# Substitutions in a nanobody against a DUF1670 protein

The target is a DUF1670 domain-containing protein from Bacillota, or possibly one domain of it.

Target sequence: MNQVFRKHGAPGLYHDIGPSISHKAWIVSIYLEYKTYSEIARTTRHSTTSIKRYIMDFARVVLCIQKGLSLTETAHIAGISERLAREYAGLYLRYNTPEHAERLQDLITKASRNVAGQEQKGGLAVS

Starting nanobody sequence: QVQLQESGGGLVQAGGSLRLSCAASGNTDSIEIMGWYRQAPGKEREFVAAITREGHTAYADSVKGRFTISRDNAKNTVYLQMNSLKPEDTAVYYCASELGTYWGQGTQVTVSS

This is the structural model for those sequences.
Amino acid sequence: MNQVFRKHGAPGLYHDIGPSISHKAWIVSIYLEYKTYSEIARTTRHSTTSIKRYIMDFARVVLCIQKGLSLTETAHIAGISERLAREYAGLYLRYNTPEHAERLQDLITKASRNVAGQEQKGGLAVS
Amino acid sequence: QVQLQESGGGLVQAGGSLRLSCAASGNTDSIEIMGWYRQAPGKEREFVAAITREGHTAYADSVKGRFTISRDNAKNTVYLQMNSLKPEDTAVYYCASELGTYWGQGTQVTVSS
Repeated sequence: MNQVFRKHGAPGLYHDIGPSISHKAWIVSIYLEYKTYSEIARTTRHSTTSIKRYIMDFARVVLCIQKGLSLTETAHIAGISERLAREYAGLYLRYNTPEHAERLQDLITKASRNVAGQEQKGGLAVS
Repeated sequence: QVQLQESGGGLVQAGGSLRLSCAASGNTDSIEIMGWYRQAPGKEREFVAAITREGHTAYADSVKGRFTISRDNAKNTVYLQMNSLKPEDTAVYYCASELGTYWGQGTQVTVSS
């Protein structure tokens, strides 16, 4: 039987050392490898709604890093734990390569539109 | 638990180069990401560059191609090589670990025209 995830390993099951990344970070990494939402949903047994939320949270972390925010500020703004924010930051640095630039730019663009929408609701961003 | 100490700042003419260093001490086994931020007078702090323990890097667009971050894990030290400096690079440069969980005191870089 061919091992579909042998090199990257799905979180948890057989390496018993505790995975070094969360299931959310794992899902985001699959997306950064140019998988579709449908492929990710089937593989990970997560809804496309949840996958899209994780990917948007990752993109917000990237925007916060680019704005120079601290880990604590980034986690607060993205609405996630500091541990997850650090995992997402690590993914950004790992995938900040020419090979992944198109997908990263798409995420950043989508996240920028979301932030702009929140500004129209009247919230003042931290300057 | 983690102390960060910057060095290498100073005054340099536009087009010149500087190399910043940041040595980490204390509980350094917990440090995965080290990096540099900067703050110019009257401006918000901005990201400059970061590097993971494995050597993956990211740069702000304003410095890409001119600045290079590197890391010596055995010395727990991160470096920022700054080339082709511009007056707009004038700022206090801060070393940070874990995207700002720990901060150094900052080192002044001044680029004269």

Every structure and binding outcome described here is computationally predicted rather than measured.

## I to V at position 51, T to H at position 57

The starting design is our first reference, with each chain numbered sequentially. In the binder's CDR2 loop, I51 grazes target L93, and T57 grazes target L93 and N96.

The double substitution is predicted to boost affinity, and this candidate becomes the reference. V51 makes no lasting contact and H57 keeps the same light ones, but binder A58 now rests against target N96. The benefit may therefore be indirect, through how the loop sits.

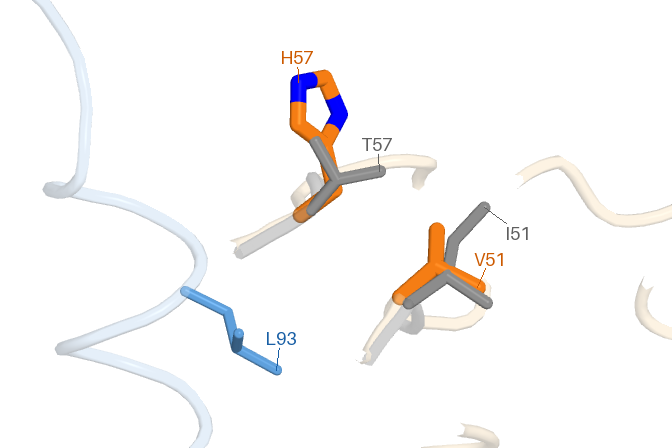
T to H at position 57 and I to V at position 51, with old side chains gray, new ones orange and target L93 blue. Throughout, dashed lines are the polar contacts of just the one model drawn; the discussion ignores those that don't recur across predictions.

## I to R at position 33, T to L at position 52

Binder I33, in CDR1, lies against target A89 and L93, and binder T52 also meets L93.

Flag on this pair: a large predicted affinity loss. No reliable binding arrangement emerges, and the reference stays. Arginine's charge probably suits this nonpolar patch poorly, though the leucine could also contribute.

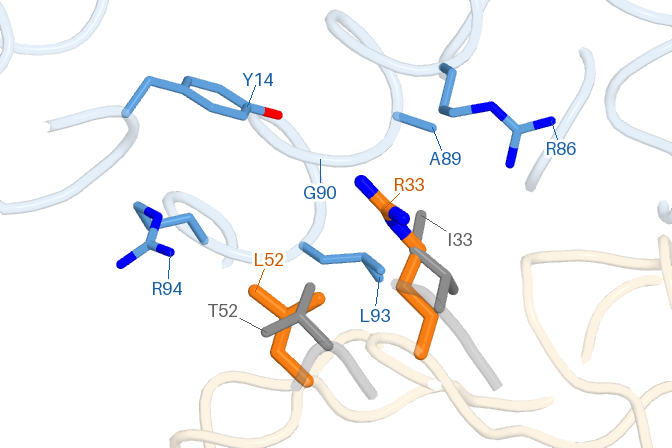
I to R at position 33 and T to L at position 52, with target residues including A89 and L93.

## I to V at position 33, A to N at position 58

Binder I33 covers target A89 and L93, while binder A58 contacts target Y92 and N96.

With valine and asparagine in their places, predicted binding weakens sharply. The candidate cannot be placed with confidence and is dropped. Valine offers less nonpolar surface, and asparagine may bury an amide without hydrogen-bond partners; either could be responsible.

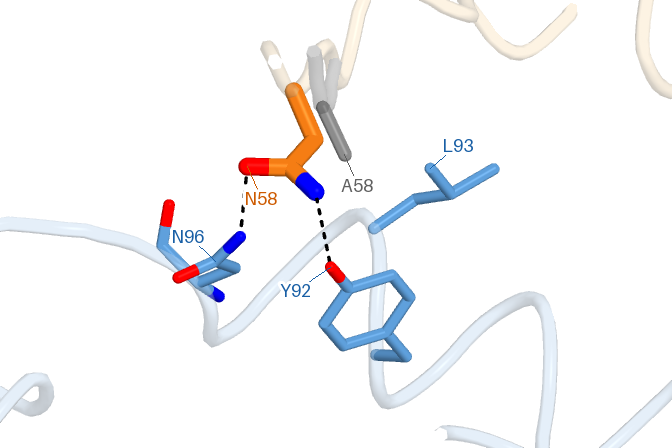
A to N at position 58, with target Y92, L93 and N96.

## L to S at position 99, G to E at position 100

In CDR3, binder L99 nestles among target I65, L71 and A89, and its backbone hydrogen-bonds to that of L71. Binder G100 brushes target S70.

With these substitutions, the modelled association seems to deteriorate, so neither is kept. The new contacts are uncertain. Serine probably cannot fill leucine's hydrophobic site, and losing glycine may restrict the neighbouring backbone.

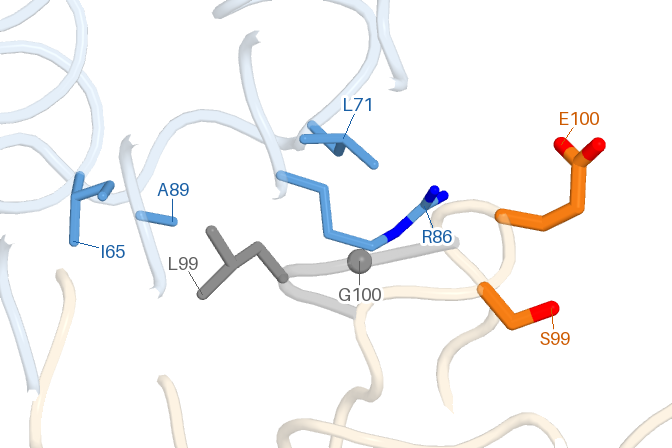
L to S at position 99 and G to E at position 100, overlaid on the reference pose with target I65, L71, R86 and A89.

## I to R at position 33, L to Y at position 99

Binder I33 and L99 share target A89, with I33 also reaching target L93, and L99 reaching target I65 and L71.

The pair is predicted to compromise affinity severely and is discarded. No dependable complex results. A charge at one site and a bulky phenol at the other plausibly disturb the same hydrophobic surface from two sides.

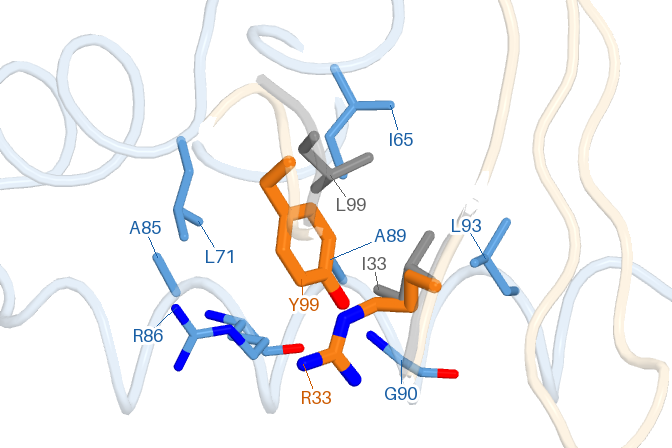
L to Y at position 99 and I to R at position 33, overlaid on the reference pose with target residues including I65, L71, A89 and L93.

## A to S at position 50, L to D at position 99

Binder A50 touches target L93, and binder L99 sits among target I65, L71 and A89.

Flag on these substitutions: a steep drop in expected affinity. The binder's placement is unresolved, and the reference stands. Both add polarity to nonpolar contacts. Aspartate is the stronger suspect, since stripping water from a carboxylate is costly.

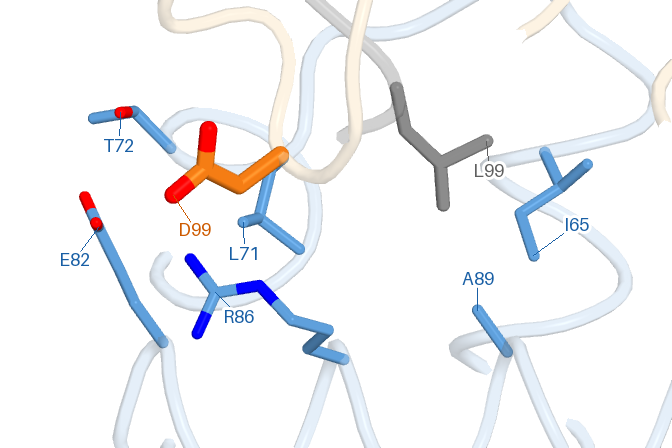
L to D at position 99, overlaid on the reference pose with target residues including I65, L71 and A89.

## T to V at position 52, A to H at position 58

Binder T52 leans on target L93, and binder A58 on target Y92 and N96.

With valine and histidine here, computed binding weakens greatly. There is no trustworthy pose, and neither is retained. Valine closely matches threonine's shape, so suspicion leans toward histidine's polar ring, although the lost hydroxyl might matter too.

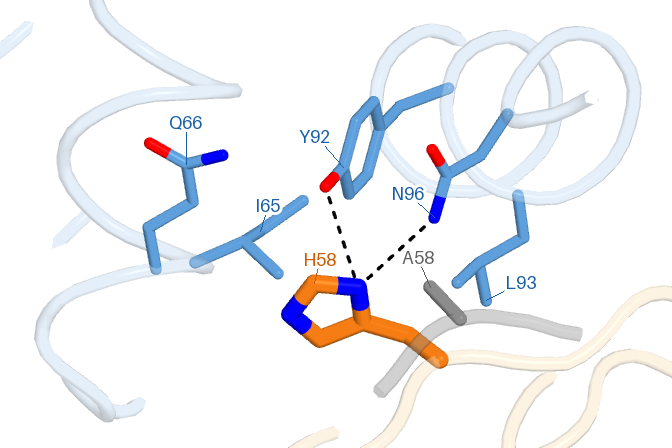
A to H at position 58, with target residues including Y92, L93 and N96.

## I to L at position 33, Y to I at position 59

Binder I33 presses against target A89 and L93, whereas binder Y59 only skims target N96.

With this pair, the predicted association seems to hold, and the reference is unchanged. L33 lightly touches target R86, A89 and L93, while I59 still skims N96. Target L93 gains contact with binder A58 and loses it with binder A50. Preserving size and hydrophobicity at position 33 may make the looser fit tolerable.

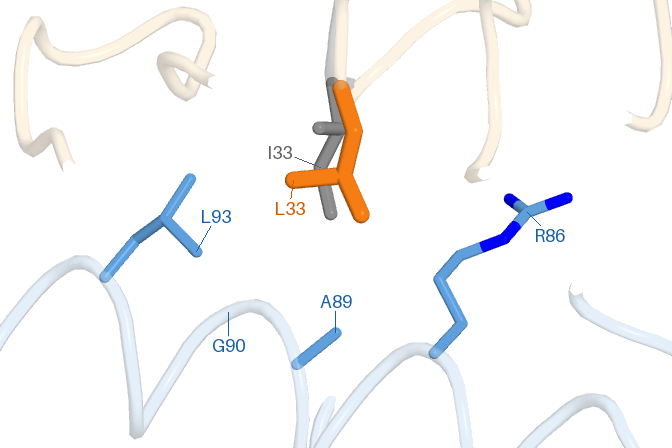
I to L at position 33, with target R86, A89, G90 and L93.

## H to N at position 57, T to Y at position 101

Binder H57 makes glancing contact with target L93 and N96, as binder T101 does with target L71.

The substitutions are predicted to spare affinity, but bring no clear gain and are not adopted. N57 keeps the glancing contacts, and Y101 settles against target L71. An added contact need not improve a design.

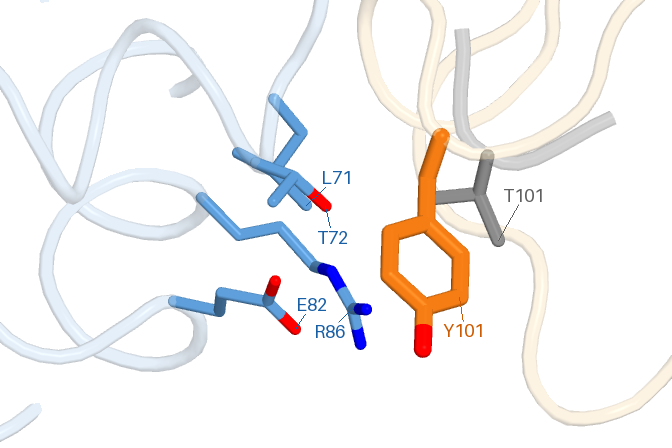
T to Y at position 101, with target L71, T72, E82 and R86.

## H to N at position 57, L to E at position 99

Binder H57 brushes target L93 and N96, while binder L99 fits against target I65, L71 and A89.

Flag on this combination: a major predicted affinity loss. It yields no convincing complex and is set aside. Because N57 is tolerated in the previous candidate, glutamate is the likely cause, bringing charge into a hydrophobic site.

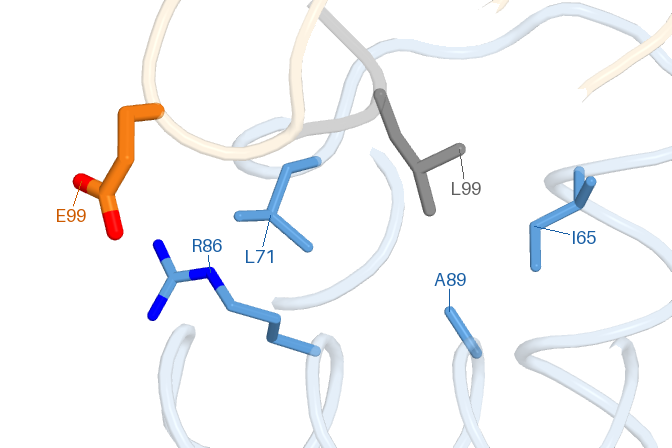
L to E at position 99, overlaid on the reference pose with target I65, L71, R86 and A89.

## I to R at position 33, A to L at position 50

Binder I33 and A50 both contact target L93, and I33 also meets target A89.

The pair heavily compromises modelled affinity, so the reference remains. The new contacts cannot be read reliably. Every candidate carrying R33 fares badly, which implicates arginine without isolating it and says little about L50.

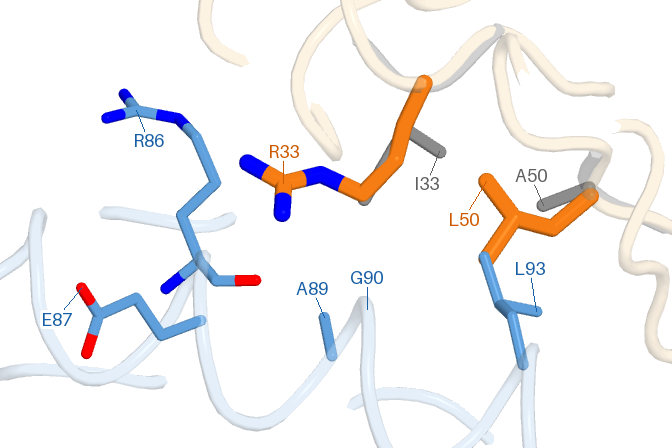
I to R at position 33 and A to L at position 50, overlaid on the reference pose with target residues including R86, A89 and L93.

## A to R at position 58, T to I at position 101

Binder A58 sits against target Y92 and N96, and binder T101 grazes target L71.

With arginine and isoleucine here, expected binding weakens markedly. The geometry is uncertain, and both are dropped. Since position 101 can accept tyrosine, the likelier problem is a long, charged side chain beside target Y92.

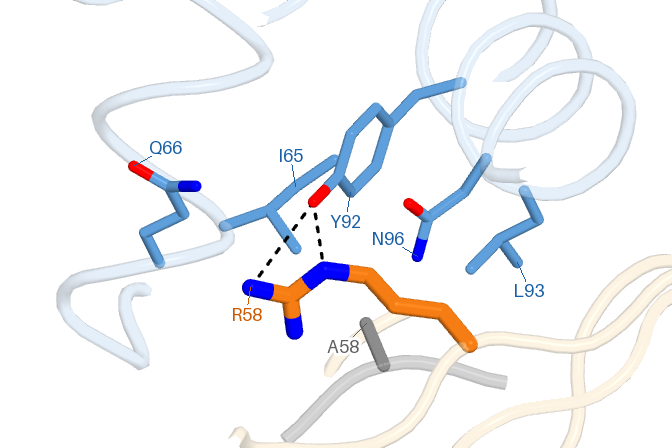
A to R at position 58, with target residues including Y92, L93 and N96.

## H to V at position 56, H to M at position 57

Binder H56 lies against target L93 and R94, while binder H57 just reaches target L93 and N96.

With both histidines replaced, the computed association seems to deteriorate badly. No credible pose appears, and the reference stays. H56 has the closer contacts, which a short valine may be unable to reproduce.

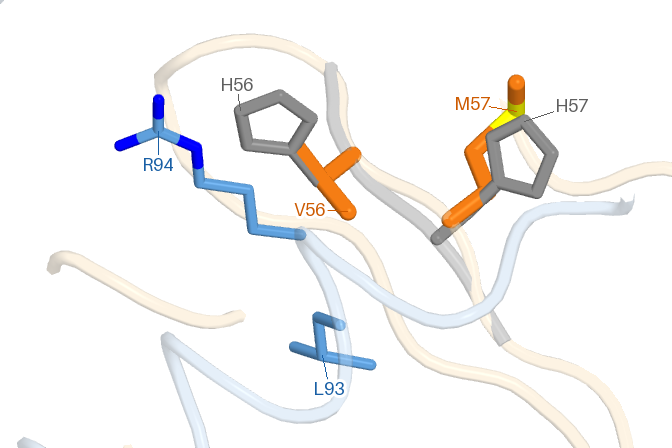
H to V at position 56 and H to M at position 57, overlaid on the reference pose with target L93 and R94.

## I to L at position 33, G to K at position 100

Binder I33 contacts target A89 and L93, and binder G100 skims target S70.

The substitutions are predicted to compromise affinity and are not kept. The contacts are unresolved, but the earlier tolerance of L33 points toward lysine. Glycine's flexibility may help binder L99 make its backbone hydrogen bond.

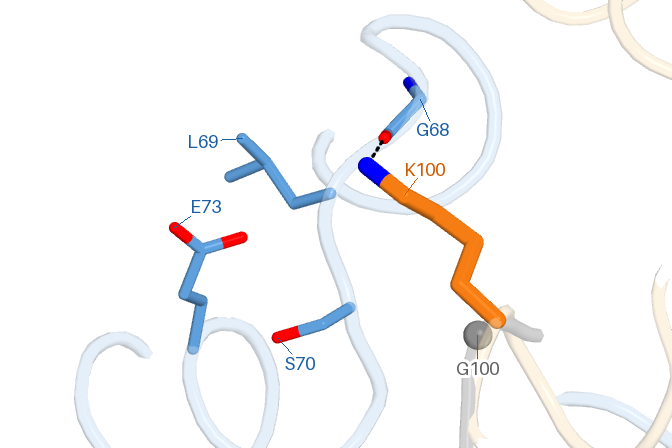
G to K at position 100, with target G68, L69, S70 and E73.

## A to F at position 50, H to E at position 56

Binder A50 and H56 both meet target L93, with H56 also against target R94.

Flag on this pair: a large loss of computed affinity. The candidate finds no dependable orientation and is dropped. Glutamate could in principle pair with target R94, but may poorly replace a ring beside L93. This candidate alone cannot separate the two substitutions.

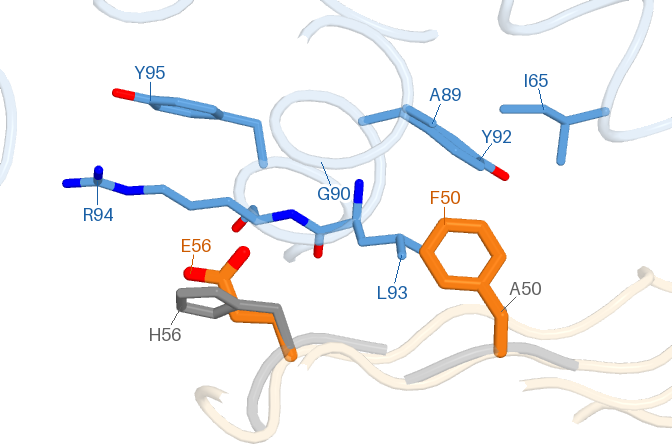
H to E at position 56 and A to F at position 50, overlaid on the reference pose with target residues including I65, L93 and R94.

## E to D at position 32, A to F at position 50

Binder E32 has no persistent target contact, and binder A50 touches target L93.

With aspartate and phenylalanine here, predicted binding improves greatly, making this the reference. D32 still lacks a steady partner, while F50 reaches target I65. Binder Y37 gains a hydrogen bond to the backbone of target L69, binder E54 a salt bridge with target R94, and binder E98 close packing with target R86. Binder A58 loses target N96.

The aromatic ring plausibly fills hydrophobic space and resettles the interface, though D32 may contribute. The previous candidate's loss now looks attributable to E56.

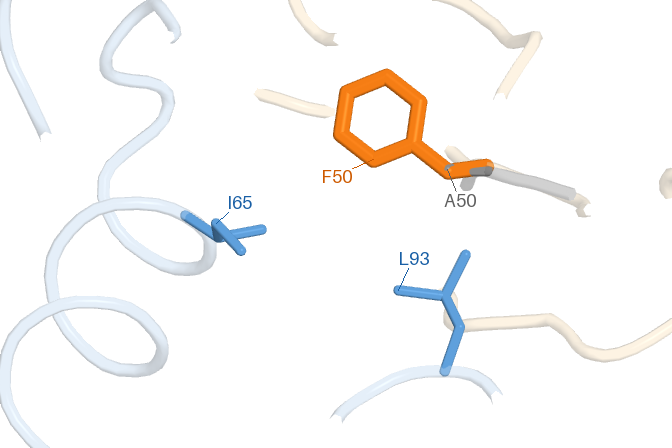
A to F at position 50, with target I65 and L93.

## H to E at position 56, T to Y at position 101

Binder H56 still rests on target L93 and R94, and binder T101 brushes target L71.

With these substitutions, the modelled association seems to deteriorate sharply. Placement is unreliable, and neither is carried forward. Y101 is tolerated in an earlier background, so replacing the histidine ring with a carboxylate is again the likely cause.

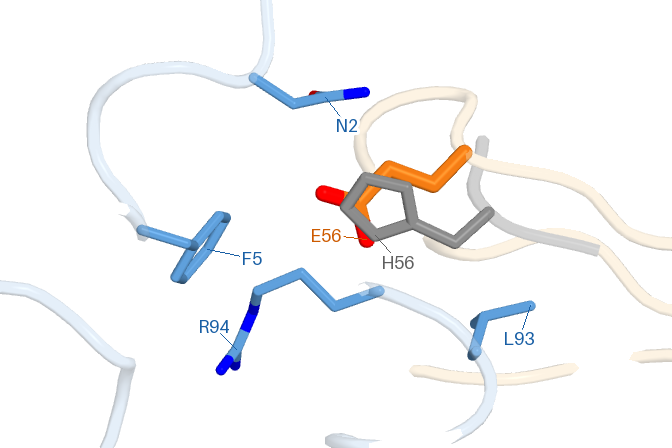
H to E at position 56, with target N2, F5, L93 and R94.

## E to Y at position 54, H to L at position 57

Binder E54 forms a salt bridge with target R94, and the backbone of binder H57 hydrogen-bonds to target N96.

The pair is expected to compromise affinity severely, and the reference stands. There is no clear pose to inspect. Tyrosine cannot keep the salt bridge, and leucine might shift the backbone; either could explain the loss.

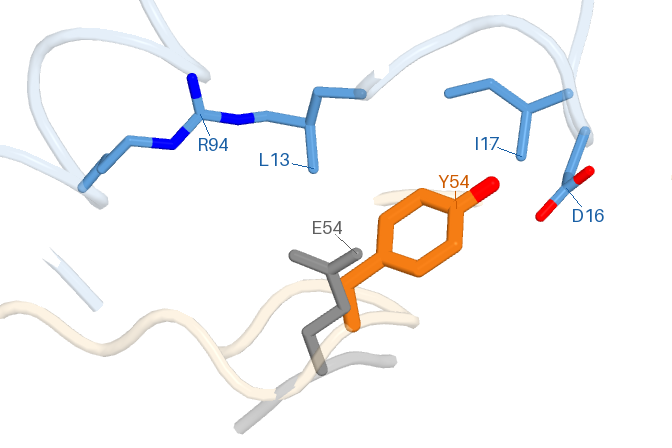
E to Y at position 54, with target L13, D16, I17 and R94.

## T to N at position 52, A to I at position 58

Binder T52 contacts target L93, and binder A58 now contacts target Y92 and L93.

Flag on these substitutions: a predicted affinity gain, so both enter the reference. I58 spans target Y92, L93 and N96, while N52 only grazes L93 and binder F50 loses its packing against target I65. Isoleucine's larger nonpolar surface is a plausible source of the gain, though its effect is not isolated. Position 58 appears to have room for a bigger residue of suitable chemistry.

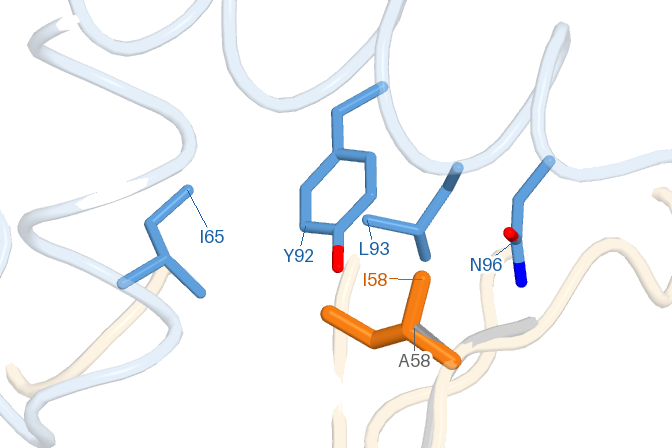
A to I at position 58, with target I65, Y92, L93 and N96.

## The resulting design and the target's preferences

This last reference is the best design overall, with a confidently modelled interface and far better predicted binding than the start. It carries the new residues D32, F50, V51, N52, H57 and I58.

Final sequence: QVQLQESGGGLVQAGGSLRLSCAASGNTDSIDIMGWYRQAPGKEREFVAFVNREGHHIYADSVKGRFTISRDNAKNTVYLQMNSLKPEDTAVYYCASELGTYWGQGTQVTVSS

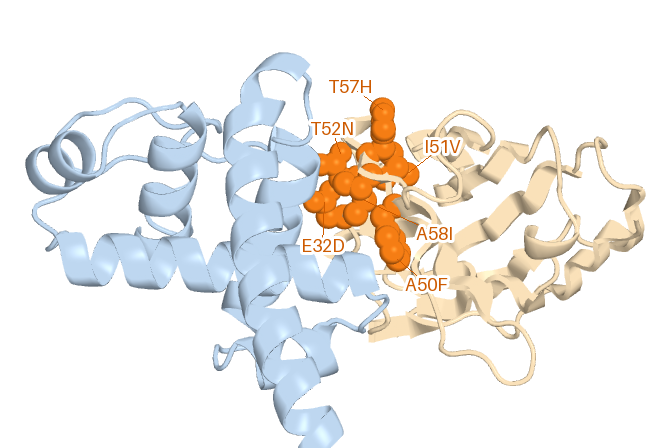
The whole final complex, with the target pale blue, the binder pale orange and side chains that differ from the start as orange spheres.

The predictions favor nonpolar side chains over the target's largely helical site. Binder L99 covers target I65 and L71 and pairs with the L71 backbone, binder I33 covers target A89 and L93, and binder I58 spans target Y92, L93 and N96. Leucine appears acceptable at position 33. Histidine is favored at 56, against target L93 and R94, and glycine at 100. Phenylalanine at 50 accompanies the largest gain, although the final contacts do not explain its value.

Polar contacts complete the modelled interface. Binder E98 forms a salt bridge with target R86, and the backbone of binder H57 hydrogen-bonds to target N96. In the binder's framework, Y37 rests on target G68 and hydrogen-bonds to the backbone of target L69, R45 engages target E73 and the backbone of target G68, and F47 meets target Q66. These framework residues and E98 are never varied, so their importance is inferred from contacts alone.

The predictions disfavor arginine at binder position 33, polar or charged residues at 58, serine, tyrosine or acids at 99, valine or glutamate at 56, and charged residues at 100. Each of these warnings is inferred from paired substitutions. Together they favor keeping the central contacts hydrophobic and placing charges where they find a partner without displacing that packing.